A tryptophan set between two prolines in a loop is the landmark of this site on an outer membrane lipoprotein-sorting protein from Verrucomicrobiota. The binder is a nanobody of 120 residues, numbered sequentially rather than by an antibody scheme. All structures here are modelled, so every effect on binding is a prediction, not a measurement.

Target sequence: MTLLTIAAFLALAAASHADETVAAKATSGRFQITQEYHEYQGDKGDQGEFVETVRFADTTLPSVRLSGMPWPGNYHISPDEHWLLRTQKTGSGESIAMLYHIEENGRVSEVIGFDDLLWNVFDSNSPVRKKELYHNRVSEAAWADDSATLTIVLKGTEASSPGDDIECPVIYNLKTNKALLKPSSSKPDTKSPP

Starting nanobody: QVQLVESGGGLVQAGGSLRLSCAASGSKRLVYDWGWYRQAPGKQREVVATSIIGRDPKYADSVKGRFTISRDNDKNTVDLQMNNLKPEDTADYYCRAEIPTRSGDGLDYWGQGTQVTVSS

Predicted starting complex, target first:
Amino acid sequence: MTLLTIAAFLALAAASHADETVAAKATSGRFQITQEYHEYQGDKGDQGEFVETVRFADTTLPSVRLSGMPWPGNYHISPDEHWLLRTQKTGSGESIAMLYHIEENGRVSEVIGFDDLLWNVFDSNSPVRKKELYHNRVSEAAWADDSATLTIVLKGTEASSPGDDIECPVIYNLKTNKALLKPSSSKPDTKSPP
Amino acid sequence: QVQLVESGGGLVQAGGSLRLSCAASGSKRLVYDWGWYRQAPGKQREVVATSIIGRDPKYADSVKGRFTISRDNDKNTVDLQMNNLKPEDTADYYCRAEIPTRSGDGLDYWGQGTQVTVSS
Repeated sequence: MTLLTIAAFLALAAASHADETVAAKATSGRFQITQEYHEYQGDKGDQGEFVETVRFADTTLPSVRLSGMPWPGNYHISPDEHWLLRTQKTGSGESIAMLYHIEENGRVSEVIGFDDLLWNVFDSNSPVRKKELYHNRVSEAAWADDSATLTIVLKGTEASSPGDDIECPVIYNLKTNKALLKPSSSKPDTKSPP
Repeated sequence: QVQLVESGGGLVQAGGSLRLSCAASGSKRLVYDWGWYRQAPGKQREVVATSIIGRDPKYADSVKGRFTISRDNDKNTVDLQMNNLKPEDTADYYCRAEIPTRSGDGLDYWGQGTQVTVSS
């Protein structure tokens, strides 16, 4: 199934809030990501989430609200400032990678299925499938200087081998929209990172 | 202070059933991530089942089809229904809860454990 539907998250323009923090800022100052924790009374008790917002210096462009979670996102802006990688805790010992395209006209769109695209590298190169692992997470992520390549380390743990992490270093290429095992990967590390 | 209180353990014959329960007392916040873990003598603690808001439950392969995790968000509780129990299911069973905080740090809470013994 192809998950290439681009979801544009249109948001109403919003003023900066006193309780907001800046999670990431483009070096040029063209945009930044802000976070603000909001508590609310949910149907099933007290809840809270971080409101994650892309805010542009150009005031004619409306701010764009990203999906929220009970934990804050961590952001990595590409050197050309057209791409935003978000690593997002989703549970105990679990996280996913999310990728956004940020256009000069202020449009922000998510690459649907990005985390699955990365984990397909693991599934294609291992007799053990992602769904059989626990604590699946993104442990490292970095943009290459050309803004076209991401290096991402995925990790997970087999139930039969608690305490031993499986690592899957991946290179993702924006131009081809393909992920591959990182060539000449360092020797596997059987210990969790610090 | 948040405390997790487990109940429902005991001795049961192989093929039998038990229902474990865990309640998060002292918290106004909803538990986001519930888990059941177990530790048999001489073995490392392993995950049995997890329930995260907005996601389908996940089970260790050794218990799929036999165990069912369910949660009651109104009571801030989680249950583990264990059917067709086998001697290899003998272990101390622990519930775990992660409750997100405004600082962005999740706080992990563990119960004291309840013993399940399955006789052959």

Each variant is made from the best design so far and compared with it. Replacements are always in the binder.

## Positions 30 and 102

Q: Claim: Leu30 to Ala with Arg102 to Phe makes a better binder. Agree or disagree?

A: Disagree; predicted binding is far worse. In the starting design, Leu30 in CDR1 makes a backbone hydrogen bond with target Asp46, and Arg102 in CDR3 rests against target Tyr37. The variant has no reliable pose, so neither replacement can be singled out.

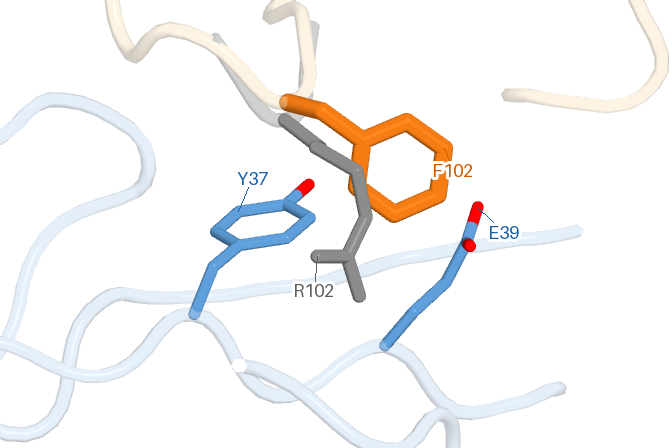
Arg102 to Phe near target Tyr37 and Glu39, with the old side chain gray, the new one orange and target residues blue. Dashes in these pictures mark polar contacts in a single prediction; the discussion ignores those that don't recur across predictions.

## Positions 29, 33 and 59

Q: Do Arg29 to Tyr, Asp33 to Tyr and Tyr59 to Phe reduce affinity?

A: Yes, predicted affinity falls steeply, and no convincing complex forms. In CDR1, Arg29 normally forms a salt bridge with target Glu39 and a hydrogen bond with target Tyr37, while Asp33 bonds to the backbone of target Ser92. Bulky, uncharged tyrosines may suit neither role.

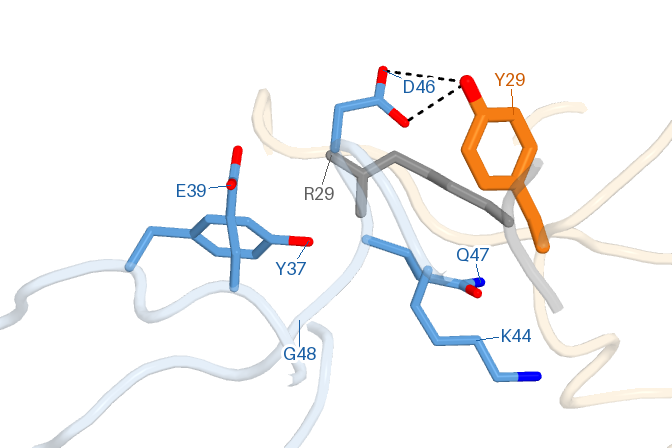
Arg29 to Tyr near target Tyr37, Glu39 and Asp46.

## Positions 33 and 102

Q: Are Asp33 to Thr and Arg102 to Lys likely to strengthen binding?

A: No, they are predicted to weaken it greatly, leaving the pose uncertain. Threonine lacks the carboxylate that Asp33 offers target Ser92. Lysine keeps the charge but lacks arginine's flat tip, which can lie against a ring like target Tyr37. Either loss could matter.

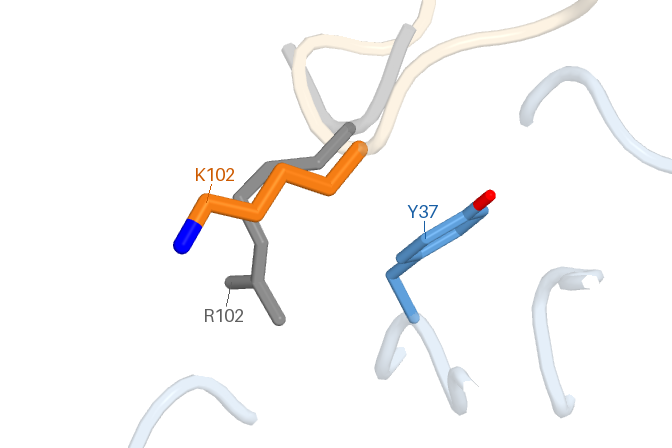
Arg102 to Lys beside target Tyr37.

## Positions 29, 59 and 108

Q: Is the variant with Arg29 to Asp, Tyr59 to Arg and Asp108 to Ala a stronger binder?

A: No, it is modelled as much weaker, without a settled pose. Tyr59 in CDR2 holds target Tyr134 by a backbone bond, and Asp108 in CDR3 only grazes target Ser92. Putting an acid opposite target Glu39 makes position 29 a plausible culprit.

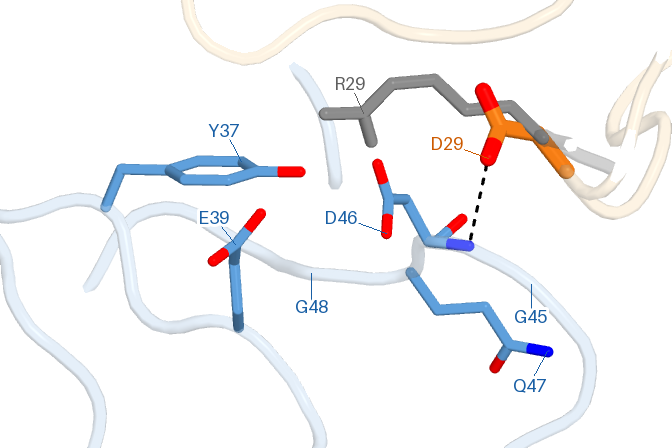
Arg29 to Asp near target Tyr37, Glu39 and Asp46.

## Positions 32 and 59

Q: Is Tyr32 to Met with Tyr59 to Leu affinity-enhancing, affinity-reducing or neutral?

A: Affinity-reducing, by prediction. Like the tyrosine it replaces in CDR1, Met32 lies against target Pro70 and Trp71, the landmark tryptophan. Leu59 keeps the backbone bond to target Tyr134. These unchanged contacts do not explain the decline.

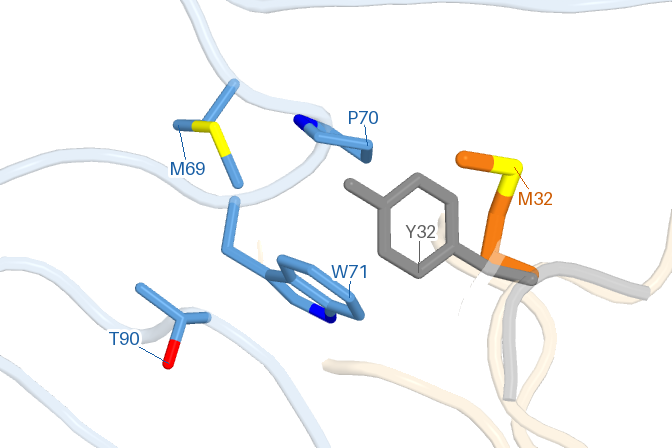
Tyr32 to Met beside target Pro70 and Trp71.

## Positions 29 and 33

Q: Could Arg29 to Phe and Asp33 to Ala cost the binder some of its grip?

A: Yes, the predicted grip loosens drastically, and no dependable pose remains. Neither new side chain can form hydrogen bonds, so the polar links to target Tyr37, Glu39 and Ser92 are presumably missed.

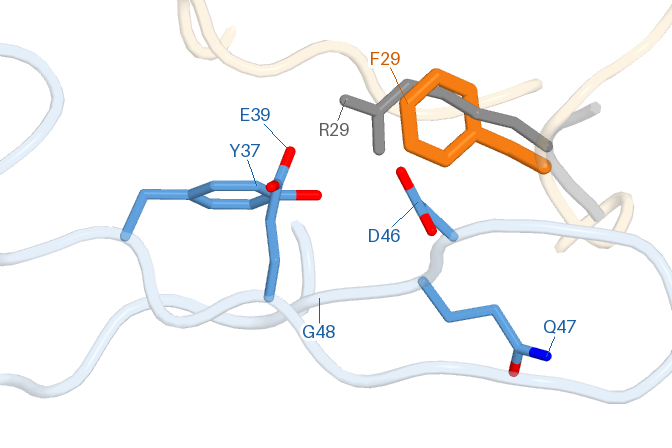
Arg29 to Phe near target Tyr37, Glu39 and Gln47.

## Positions 29, 33 and 98

Q: Claim: Arg29 to Glu, Asp33 to Lys and Glu98 to Thr improve the binder. Agree or disagree?

A: Disagree; it is expected to bind far worse, and its placement is unclear. Both CDR1 charges are reversed, and CDR3 gives up Glu98, the salt-bridge partner of target Lys89. Any of these could contribute.

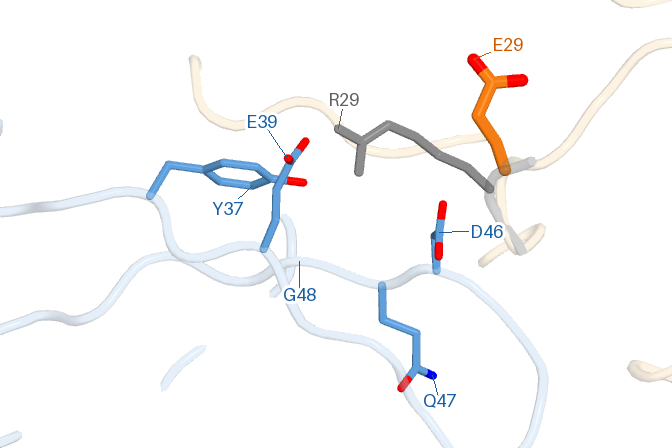
Arg29 to Glu near target Tyr37 and Glu39, with the variant laid onto the earlier pose.

## Positions 101 and 103

Q: Do Thr101 to His and Ser103 to Thr reduce affinity?

A: No, computed affinity seems steady, and the starting design stays. Both CDR3 positions only skim the target near its Phe50. His101 remains peripheral, Thr103 makes no lasting contact, and binder Glu98 stops packing against target Ser92. Little seems to depend on this edge.

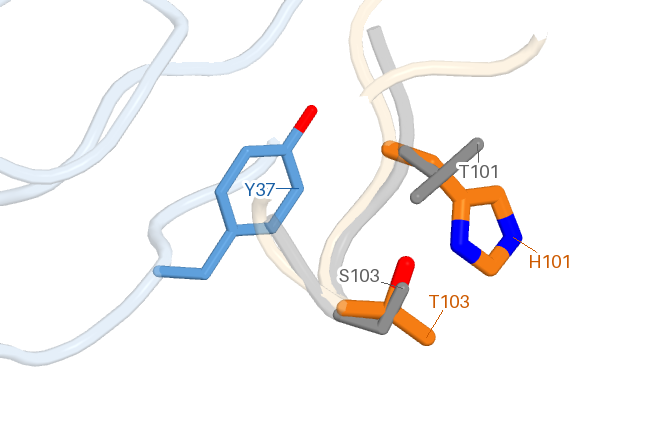
Thr101 to His and Ser103 to Thr, with target Tyr37.

## Positions 29 and 30

Q: Are Arg29 to Ser and Leu30 to Arg likely to strengthen binding?

A: No, predicted binding is far weaker, with no trustworthy pose. Serine cannot supply the salt bridge to target Glu39, and an arginine one position along apparently does not compensate.

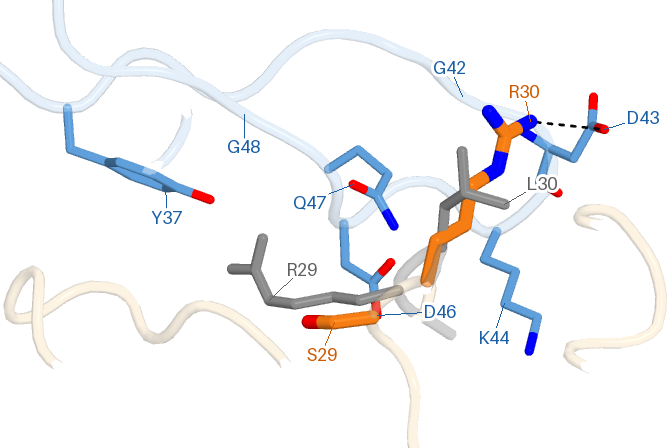
Arg29 to Ser and Leu30 to Arg near target Tyr37, Asp46 and Gln47.

## Positions 32, 104 and 106

Q: Is the variant with Tyr32 to His, Gly104 to Arg and Gly106 to Ala a stronger binder?

A: No, it is predicted to bind about as well and is not kept. In CDR3, where glycine made only glancing contact, Arg104 bonds to target Thr21 and Gln35 and lies against target Phe50 and Pro72. Ala106 stays marginal, while His32 keeps target Trp71 but loses Pro70. Gains and losses may cancel.

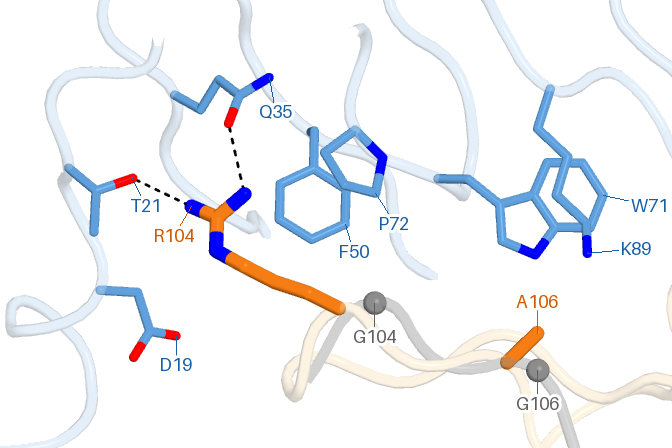
Gly104 to Arg and Gly106 to Ala near target Thr21, Gln35, Phe50 and Pro72.

## Position 98

Q: Is Glu98 to Arg affinity-enhancing, affinity-reducing or neutral?

A: Affinity-reducing, in the model. The salt bridge to target Lys89 and hydrogen bond to target Ser92 disappear, Arg98 finds no stable partner, and the binder sits differently. A long, positive side chain probably fits poorly near that lysine.

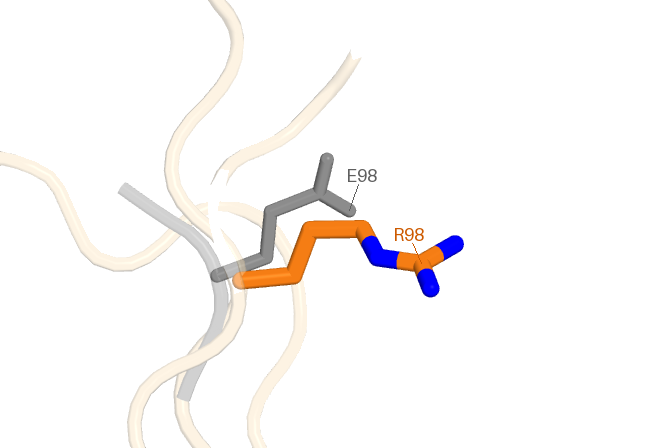
Glu98 to Arg, with the old binder laid onto the new pose and no target residue close enough to draw.

## Position 104

Q: Could Gly104 to Trp cost the binder some of its grip?

A: No, the predicted grip tightens, and this becomes the best design so far. Trp104 settles against target Pro72, Asn74, Thr87, Lys89 and Ser95, adding a backbone hydrogen bond with that lysine. Binder Glu98 gains a bond to target Trp71, though binder Arg55 loses one to target Thr90. The broad ring probably covers surface that glycine leaves unused.

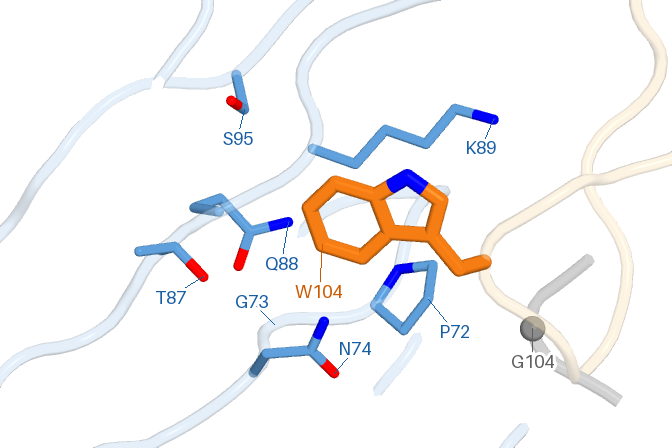
Gly104 to Trp among target Pro72, Asn74, Thr87, Lys89 and Ser95, with the old binder laid onto the new pose.

## Positions 30 and 104

Q: Claim: Leu30 to Arg with Trp104 to Gly makes a better binder. Agree or disagree?

A: Disagree; predicted binding is worse. The tryptophan's packing vanishes, and Arg30 touches target Gln47 but lacks the backbone bond to target Asp46. A new salt bridge from binder Arg102 to target Glu39 does not appear to make up the difference.

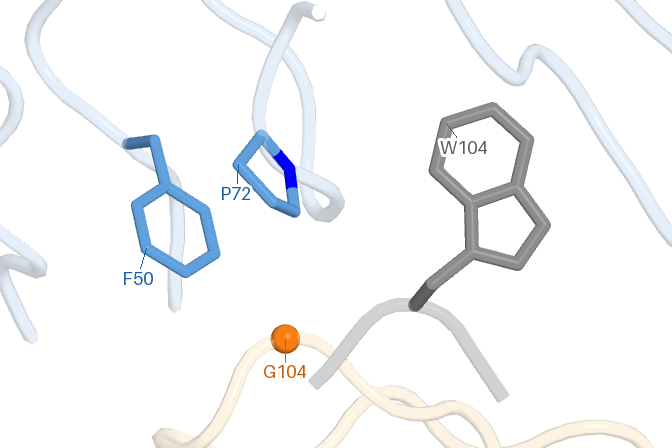
Trp104 to Gly near target Phe50 and Pro72, with the old binder laid onto the new pose.

## Positions 30 and 32

Q: Do Leu30 to Thr and Tyr32 to His reduce affinity?

A: Yes, modelled affinity decreases. Thr30 hydrogen-bonds to target Gln47 but drops the backbone link to target Asp46. His32 loses target Pro70, and binder Trp104 loses target Pro72. Histidine was tolerated in an earlier combination, which hints at position 30 without isolating it.

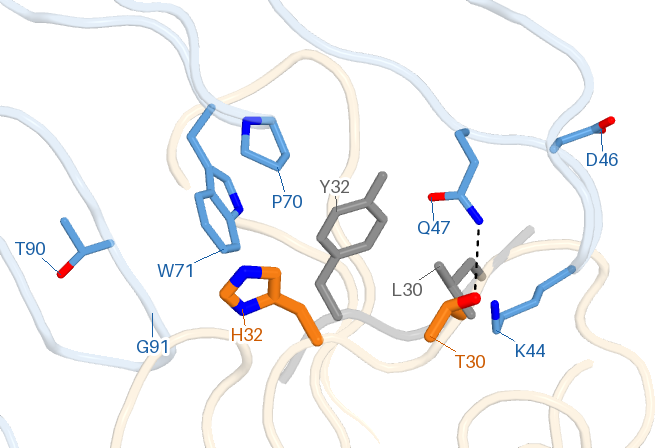
Leu30 to Thr and Tyr32 to His near target Asp46, Gln47, Pro70 and Trp71.

## Positions 28, 96 and 108

Q: Are Lys28 to Thr, Arg96 to Asn and Asp108 to Leu likely to strengthen binding?

A: Yes, the prediction improves, and all three join Trp104 in the best design so far. Thr28 in CDR1 keeps lysine's backbone bond to target Asp46 and adds a hydrogen bond to the same residue. In CDR3, Asn96 gives up arginine's bond to target Ser92, which Leu108 merely brushes. Binder Arg29 loses its bond to target Tyr37 but keeps its salt bridge. Threonine's hydroxyl may help, though the credit cannot be divided.

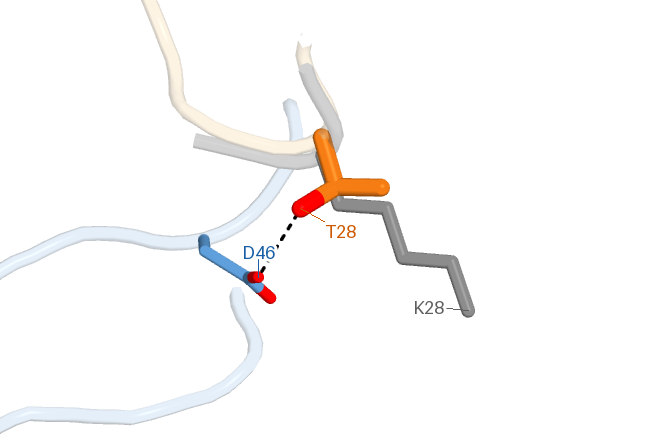
Lys28 to Thr beside target Asp46.

## Positions 29 and 105

Q: Is the variant with Arg29 to Phe and Asp105 to Ile a stronger binder?

A: No, it is predicted to be far weaker, with no credible pose. Asp105 in CDR3 only grazes target Lys89, so the missing salt bridge between position 29 and target Glu39 is the likelier cause.

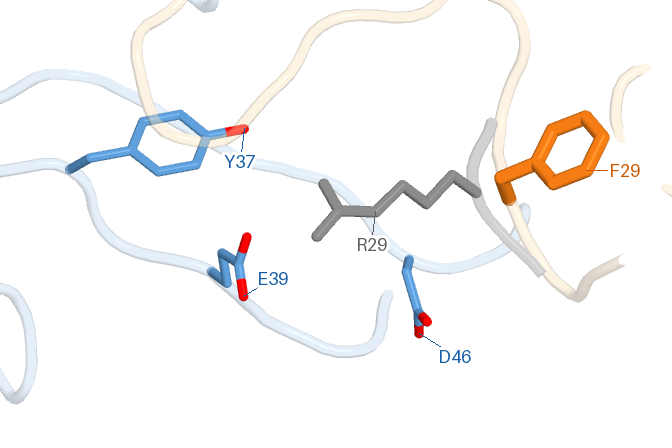
Arg29 to Phe near target Tyr37, Glu39 and Asp46, with the variant laid onto the earlier pose.

## Positions 30, 33 and 108

Q: Are Leu30 to Ile, Asp33 to Tyr and Leu108 to Trp together affinity-enhancing, affinity-reducing or neutral?

A: Strongly affinity-reducing, as computed. Ile30 keeps target Asp46 and Gln47 but loses Lys44. Tyr33 and Trp108 both press against target Ser92, and Tyr33 reaches target His135, but aspartate's bond to the serine backbone is gone. Added bulk may be a poor substitute for that bond.

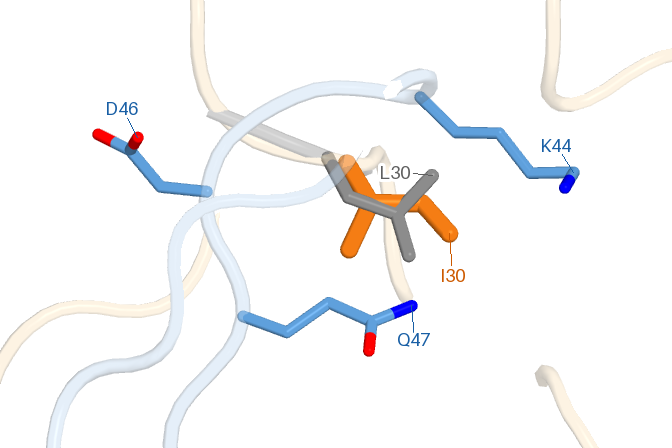
Leu30 to Ile near target Lys44, Asp46 and Gln47.

## Positions 52 and 98

Q: Could Ile52 to Lys and Glu98 to Ser cost the binder some of its grip?

A: No, the predicted grip tightens, and both are kept. Where isoleucine in CDR2 hardly met the target, Lys52 forms a salt bridge with target Glu94 and bonds to the backbone of target Ser92. Ser98 gives up the salt bridge to target Lys89 but still bonds to that serine. Binder Tyr32 trades packing on target Trp71 for a bond to target Gln47. The new charge pair may drive the gain, but neither replacement is tested alone.

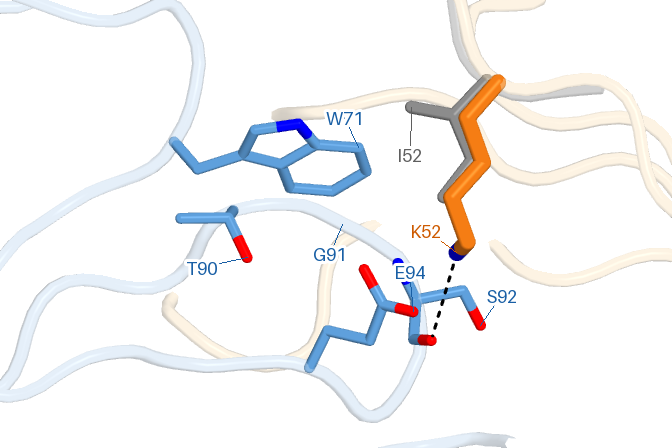
Ile52 to Lys near target Thr90, Ser92 and Glu94.

## What the predictions favor

The best design overall carries Lys28 to Thr, Ile52 to Lys, Arg96 to Asn, Glu98 to Ser, Gly104 to Trp and Asp108 to Leu. It is predicted to bind far better than the start, with a confidently modelled interface.

Final nanobody: QVQLVESGGGLVQAGGSLRLSCAASGSTRLVYDWGWYRQAPGKQREVVATSKIGRDPKYADSVKGRFTISRDNDKNTVDLQMNNLKPEDTADYYCNASIPTRSWDGLLYWGQGTQVTVSS

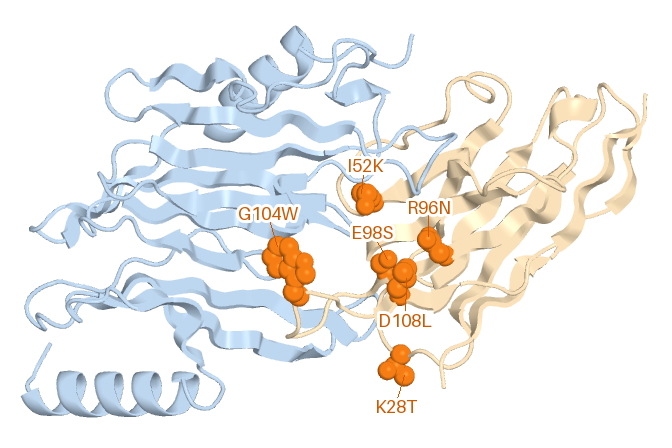
The final complex, with the target pale blue, the binder pale orange and side chains that differ from the start as orange spheres.

The predictions favor a large aromatic at binder position 104, between target Pro72 and Lys89; this is the only gain traced to a single replacement. They favor positive side chains facing the target's acids: Arg29 at Glu39, and Lys52 and Arg55 at Glu94. Small polar groups, Asp33 and Ser98, suit target Ser92. Thr28 and Leu30 hold target Asp46, Tyr32 covers target Pro70, and the binder's backbone at positions 59 and 60 secures target Tyr134.

They argue against arginine at binder position 98 and against replacing Arg29, Leu30 or Asp33. Every variant that alters one of those three fares worse, though always alongside other replacements.